Side-chain replacements in a minibinder against a DUF2520 domain-containing protein

The target was a DUF2520 domain-containing protein from Phascolarctobacterium.

Target sequence: MKVGIIGGGRVGSRLAASLREAGVLAGITAASEQHSAQLAQQFGVSVTDNAKLWQAADVLLLTVPDRLIGTVAEELAQSVIPAAKVVLHVSGSVGLEPLAPLTQLGAHVGSLHPLQSFAGGNTQLAGVYMALDGDSEAQDAGKKLVELFGGKAFSVPAEERAAYHAAACICSNYAVAVEAMAVQLMARWTGSNEAAWEALLPLFKGTAANLQATQNPAAVLTGPIARGDVCTVAKHLAALPAAVIPAYCSLGLATTSLALANGTIDENAADELRNLLGGYYG

Starting binder sequence: SADAEAFERLFRLRDTIERIRRRTGDPEEVRILRRVYKRMARRRFRRFPRNDGLSPELRRLIDELTRILDRIDEFFSDEFEDVYRRFLRLLSRR

The predicted pose of the binder on its target:
Amino acid sequence: MKVGIIGGGRVGSRLAASLREAGVLAGITAASEQHSAQLAQQFGVSVTDNAKLWQAADVLLLTVPDRLIGTVAEELAQSVIPAAKVVLHVSGSVGLEPLAPLTQLGAHVGSLHPLQSFAGGNTQLAGVYMALDGDSEAQDAGKKLVELFGGKAFSVPAEERAAYHAAACICSNYAVAVEAMAVQLMARWTGSNEAAWEALLPLFKGTAANLQATQNPAAVLTGPIARGDVCTVAKHLAALPAAVIPAYCSLGLATTSLALANGTIDENAADELRNLLGGYYG
Amino acid sequence: SADAEAFERLFRLRDTIERIRRRTGDPEEVRILRRVYKRMARRRFRRFPRNDGLSPELRRLIDELTRILDRIDEFFSDEFEDVYRRFLRLLSRR
């Protein structure tokens, strides 16, 4: 099995490194000939283009930005000979419709989305869950790639993709937003955002470690809502800037439901908290 | 309407604060709870649109409620409750 990569960004480069180490990288291309040549040199493969890569590879990974998946598929369809290749994009949010021009050429199309944040070249793939979609040929090729990456495969049907991607965004993007909000509040006492993050980081790491040590996120919940301490929550609302109140209350309502489900508060305490936190009007 | 539901929820918060007051007995906690209610209520009453579609009676009630909120203890009075209940009745009919 030979694997080609179209797209030289953070995801494409990280996957190429693993494929090269496994001896299955057929080539990698980027948006410009200059960038493509640099990547070819970096990974020790011949300089190539998309049409030649189509000929040489059994599987093509499209790691281009979401908005370009359809454009690349159409350009390939106009420049290559029909063949039964497997073509996978790596978007968590985009369906398979943009790959339709390649299906008309006899390709088996699908997606392989690593449930991971790609921040740099050392991004861990081992143990990462990777969502698969596509026909049986595309999913079989995807499973082989997931095994090669040391990951864990699972299926996400096209009609469930939006909910899947929303869960990933809540886990990653919204966690960043919550920590940034905490930093902005703490900076008042530490003198800068950088010092605020340094001060908060042990607390965040401790919470993450507690979550890692359990199969039930609810079990690590602490704080005034978990205790039914309505007065402490009121003190927070009295002290917080107006701009923070909507997010604090929305998170507080979710936290109240969690505390109730845990049994650390009863229905009466939950009702008092909901009335207090639900007083915000958007 | 969304406005009526929001003001109804705010009215129930007043009752919640009274239940907590009776339970705690701590004057500082009561002052904090009343200050939180006053902040939320003033924001809601002051942001309520006073456009040409607002009836004269509804405008008078919201203006009166807004003025009462300048006194911390007035929003637990029978007067405040009576004006607020009338406001809710008219608002829910829109």

Every structure and binding outcome described here was predicted by computation, not measured.

The first variant put valine in place of Leu10, in the first helix of a starting binder that had no reliable placement on the target. The replacement was predicted to be harmful. The variant also lacked a credible binding position, so contacts offered no explanation, and the starting binder remained the parent sequence.

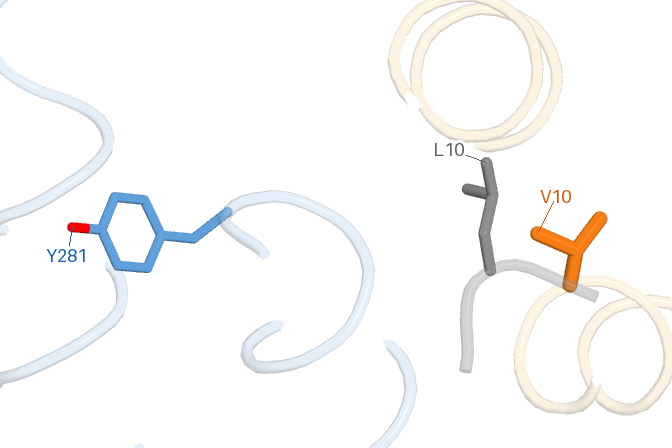
Valine in place of Leu10 near target Tyr281, with the old side chain gray, the new one orange and the target blue. Dashes in these pictures mark polar contacts in a single prediction; the discussion ignores those that don't recur across predictions.

Tryptophan in place of Met40 changed the second helix of that same unplaced binder. The modelled interaction got much stronger, and this variant became the parent sequence. Trp40 lay against the target's Leu237, Cys249, Gly279 and Tyr280, suggesting that a broad aromatic ring could anchor the binder on this largely nonpolar patch.

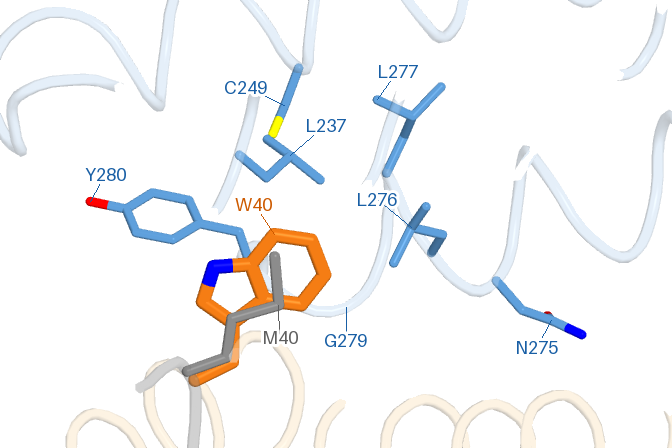
Tryptophan in place of Met40, with target Leu237, Cys249, Gly279 and Tyr280.

Next came isoleucine in place of Arg39, which had hydrogen-bonded to the target backbone at Leu237 and Leu240. This was expected to hurt. Ile39 made no lasting contact, and the binder's Leu33 came away from target Leu276. Isoleucine has no side-chain hydrogen-bond donor, which probably explained the loss.

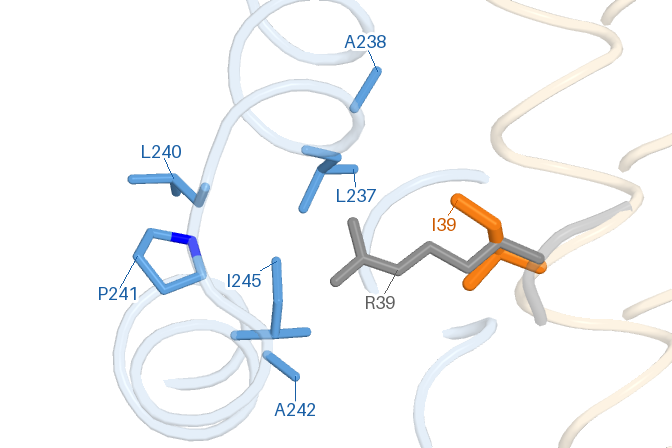
Isoleucine in place of Arg39, with target Leu237 and Leu240.

One variant combined lysine in place of Arg9, phenylalanine in place of Leu13, glutamine in place of Arg39 and lysine in place of Arg44. On the target, Arg9 had grazed Gly278, Leu13 had rested on Asn275 and Leu276, and Arg39 and Arg44 had made backbone hydrogen bonds, the latter to Gly282. The combination was predicted to be very harmful. No dependable pose remained; lost hydrogen bonds may have contributed, but no replacement could be singled out.

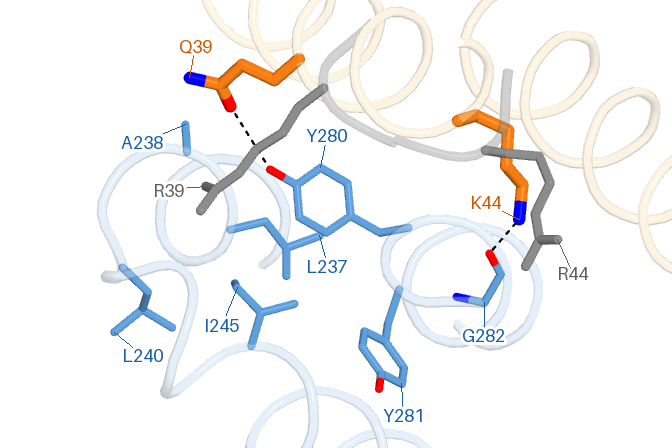
Glutamine in place of Arg39 and lysine in place of Arg44, with target Leu237, Leu240 and Gly282.

Leucine in place of Arg9 was tried with glutamine in place of Ile32 and phenylalanine in place of Trp40. Arg9 had skimmed target Gly278, Ile32 had lain against Ala234 and Lys235, and Trp40 had covered the Leu237 patch. The modelled interaction got far weaker. The binder could no longer be placed with confidence, leaving the cause unclear.

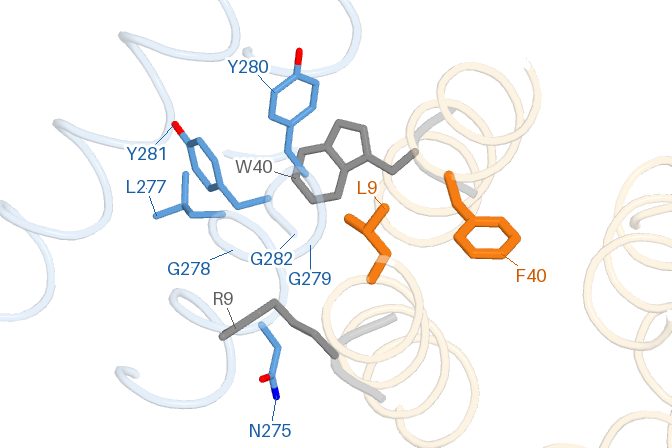
Phenylalanine in place of Trp40 and leucine in place of Arg9, overlaid on the parent's pose near target Gly278, Gly279 and Tyr280.

Phenylalanine in place of Trp40 appeared again, with threonine in place of Ile32 and histidine in place of Arg43. Besides the Trp40 and Ile32 contacts just described, Arg43 had packed against and hydrogen-bonded to target Tyr280. This set was expected to help and became the parent sequence. Phe40 met the target's Leu237, Ile245, Gly279 and Tyr280, Thr32 kept isoleucine's partners, and His43 leaned on Tyr280, although Leu33 lost target Leu276. Credit could not be divided, but phenylalanine evidently could serve at position 40, pointing to the other replacements as the trouble in the preceding variant.

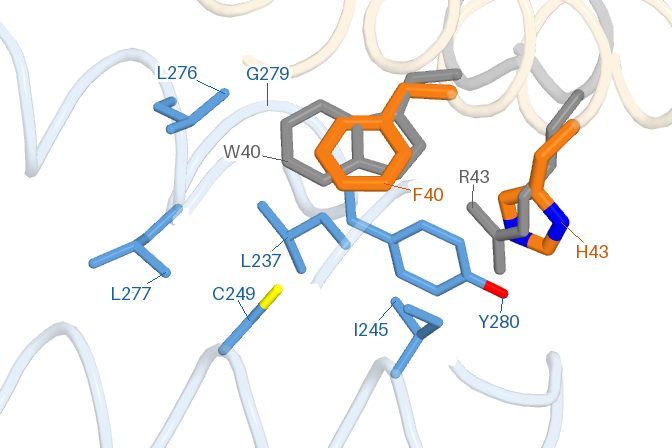
Phenylalanine in place of Trp40 and histidine in place of Arg43, with target Leu237, Ile245 and Tyr280.

Another variant carried glutamine in place of Arg19, aspartate in place of Glu29, leucine in place of Phe40 and valine in place of Arg44. Arg19 had brushed target Glu272, Glu29 had touched Cys231, Phe40 had covered its patch, and Arg44 had grazed Tyr280 through Gly282. Together they were expected to hurt badly. Gln19 and Asp29 kept the old contacts, but Val44 had none and Leu40 no longer reached target Leu237 or Ile245. Leucine may have been too small, though it was not tested alone.

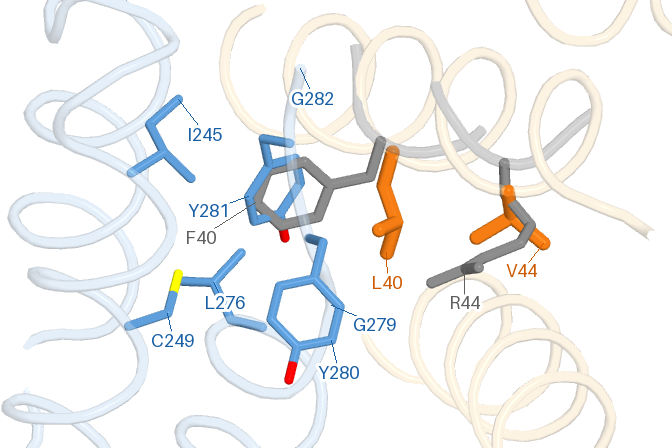
Leucine in place of Phe40 and valine in place of Arg44, with target Ile245, Gly279 and Tyr280.

Phenylalanine in place of Ala6 came with tyrosine in place of both Arg9 and Arg44. All three originals had touched target Tyr281, Arg9 most firmly. The modelled interaction weakened greatly. Tyr9 hydrogen-bonded to the target backbone at Asn275 and Leu276 and packed nearby, while Phe6 and Tyr44 found no stable partners. The added contacts did not explain the result.

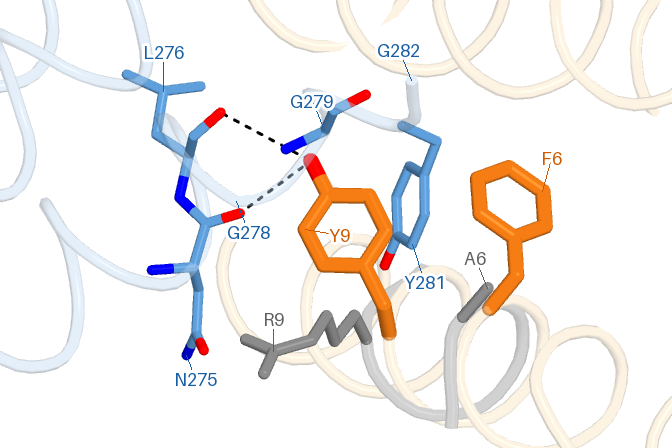
Tyrosine in place of Arg9 and phenylalanine in place of Ala6, with target Asn275, Leu276 and Tyr281.

Histidine in place of Arg9, tyrosine in place of Arg19 and glutamine in place of Val36 were tested together. Arg9 had rested on target Tyr281, Arg19 had skimmed Glu272, and Val36 had sat against Ala234, Leu237 and Ala238. The prediction was of severe harm. No reliable pose emerged, and a polar amide among valine's nonpolar neighbours was one plausible cause.

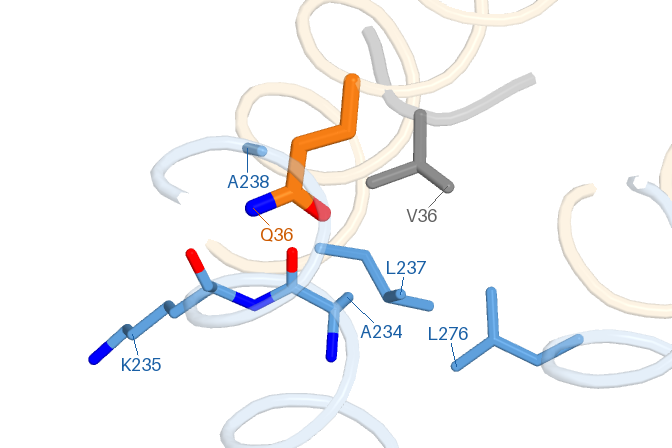
Glutamine in place of Val36, overlaid on the parent's pose near target Ala234, Leu237 and Ala238.

Histidine in place of Leu10 accompanied serine in place of Thr32 and tyrosine in place of Arg44. Leu10 had grazed target Gly279, Thr32 had packed against Ala234 and Lys235, and Arg44 had brushed the target's tail. These were predicted to be harmful. Tyr44 and Ala6 settled on target Gly282, Arg12 on Asn275 and Leu13 on Gly279, but His10 lost contact and Ser32 lost Ala234. Threonine's methyl group may have been missed.

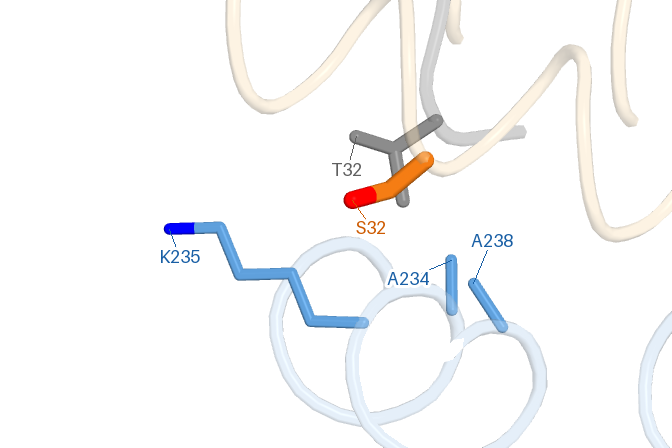
Serine in place of Thr32, with target Ala234 and Lys235.

Asparagine in place of Ala6 altered a residue that had only just reached target Tyr281. The modelled interaction got weaker. Asn6 nevertheless packed against that tyrosine and hydrogen-bonded to it, so the contacts did not account for the decline.

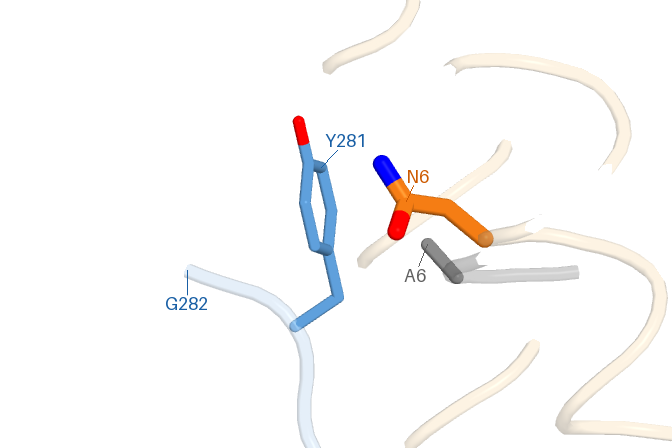
Asparagine in place of Ala6, with target Tyr281 and Gly282.

Threonine in place of Arg9 was joined by histidine in place of Thr16 and asparagine in place of Val36. Arg9 had lain on target Tyr281, Thr16 had touched Glu272 and hydrogen-bonded to Asn275, and Val36 had sat among its nonpolar partners. This was expected to hurt greatly. The binder lost its defined placement, perhaps through crowding at position 16 or, again, an amide at 36.

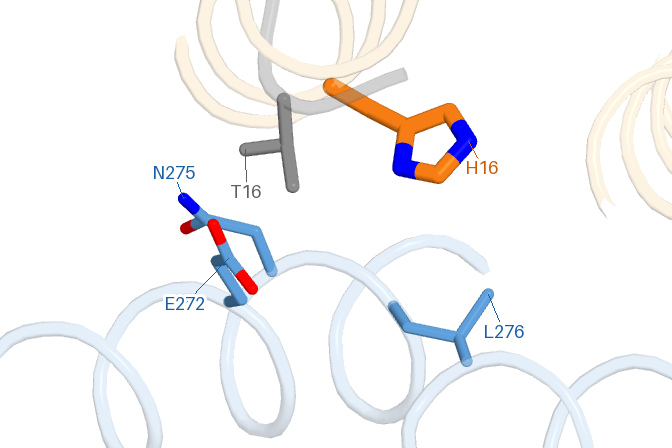
Histidine in place of Thr16, overlaid on the parent's pose near target Glu272, Asn275 and Leu276.

Phenylalanine in place of Arg19 changed a side chain in light contact with target Glu272. Alone, it was predicted to be very harmful. Phe19 still grazed Glu272, but losing a positive charge beside this acidic stretch probably mattered, consistent with the glutamine and tyrosine variants.

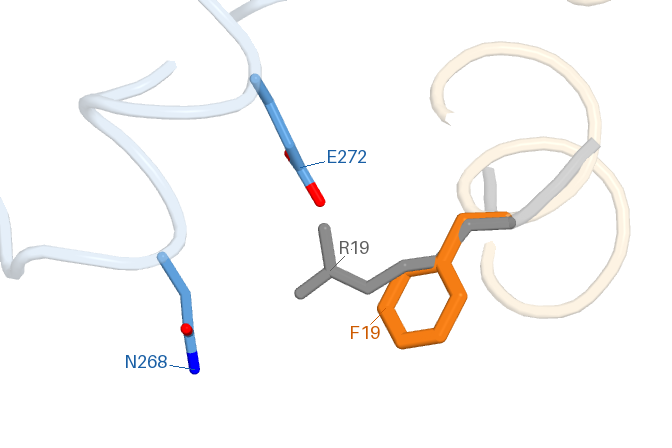
Phenylalanine in place of Arg19, with target Asn268 and Glu272.

Histidine in place of Arg12 modified another light contact, with target Asn275. The replacement was expected to hurt. His12 kept that touch and the binder's Arg9 gained packing on target Gly278, so the contacts gave no clear reason.

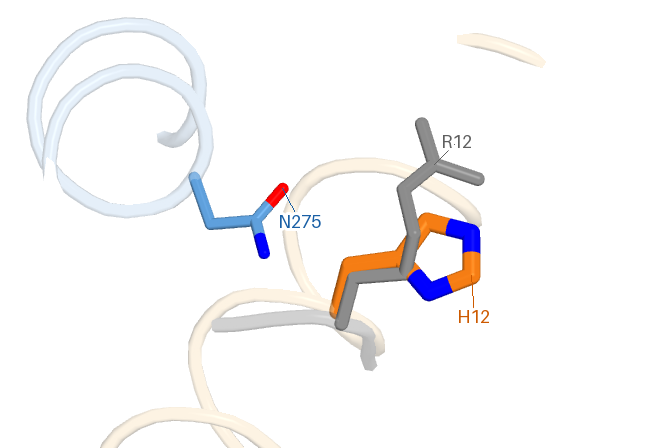
Histidine in place of Arg12, with target Asn275.

Proline in place of Ala2, lysine in place of Arg47, valine in place of Leu54 and glycine in place of Phe75 affected two helical and two loop residues, none in steady contact with the target. The set was predicted to be helpful and became the parent sequence. Only Lys47 reached the target, brushing Gly282. Elsewhere, this parent had a salt bridge from Arg19 to target Asp271 and a hydrogen bond from His43 to Tyr280, so the benefit may have been indirect.

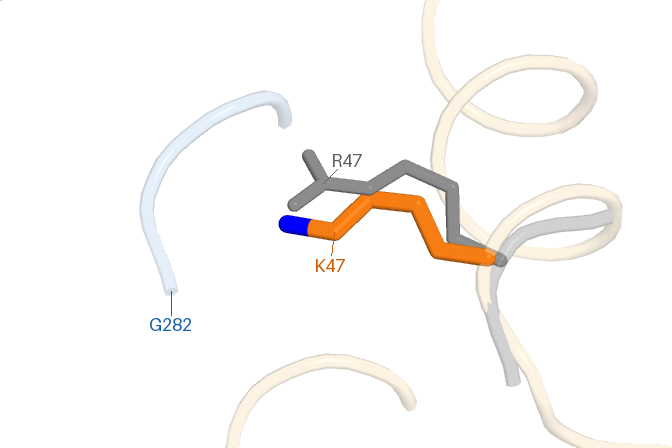
Lysine in place of Arg47, with target Gly282.

Isoleucine in place of Leu10 was combined with alanine in place of Arg39 and arginine in place of Phe40. Leu10 had rested on target Gly279, Arg39 had held its backbone hydrogen bonds and touched Ile245, and Phe40 had covered its patch. The modelled interaction became much weaker. Arg40 hydrogen-bonded to the target's Tyr280 and nearby backbone, and Ile20 gained target Val230, but Ile10, Ala39 and His43 lost contact and Arg19 lost its salt bridge. New polar bonds apparently could not compensate.

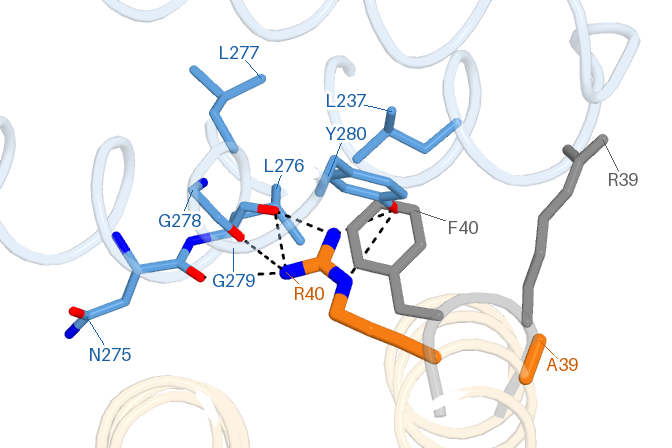
Arginine in place of Phe40 and alanine in place of Arg39, with target Leu237, Asn275 and Tyr280.

The best design overall carried Pro2, Thr32, Phe40, His43, Lys47, Val54 and Gly75, and its predicted interface was confident and far stronger than the starting binder's.

Final binder sequence: SPDAEAFERLFRLRDTIERIRRRTGDPEEVRTLRRVYKRFARHRFRKFPRNDGVSPELRRLIDELTRILDRIDEGFSDEFEDVYRRFLRLLSRR

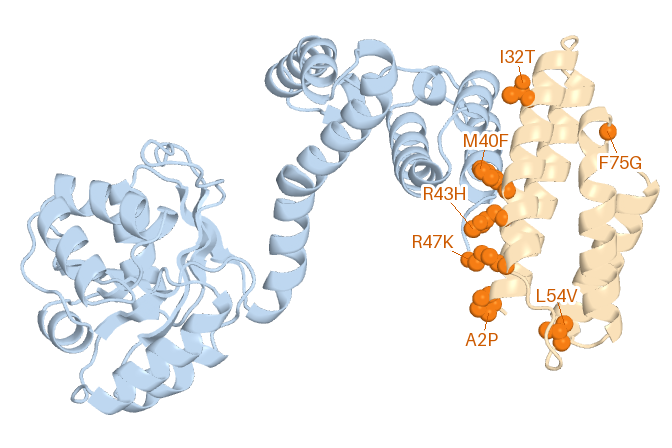
The final complex, with the target pale blue, the binder pale orange and side chains differing from the start as orange spheres.

The predictions favored an aromatic side chain, phenylalanine or tryptophan, at binder position 40, against target Leu237, Gly279 and Tyr280. They also favored arginine at 39 for the target backbone at Leu237 and Leu240, and arginine at 19 near Asp271 and Glu272; the untested Arg23 added a salt bridge to Glu272. With less direct evidence, they favored nonpolar Val36 and branched Thr32 against the target's Ala234 helix, Leu10, Leu13 and Thr16 along Glu272 to Gly279, and His43 on Tyr280.

The changes to avoid, by these predictions, were removing arginine at 19 or 39 and, judging from combined replacements, putting an amide at 36 or a nonaromatic residue at 40. Extra hydrogen bonds at positions 6 and 9 brought no predicted gain.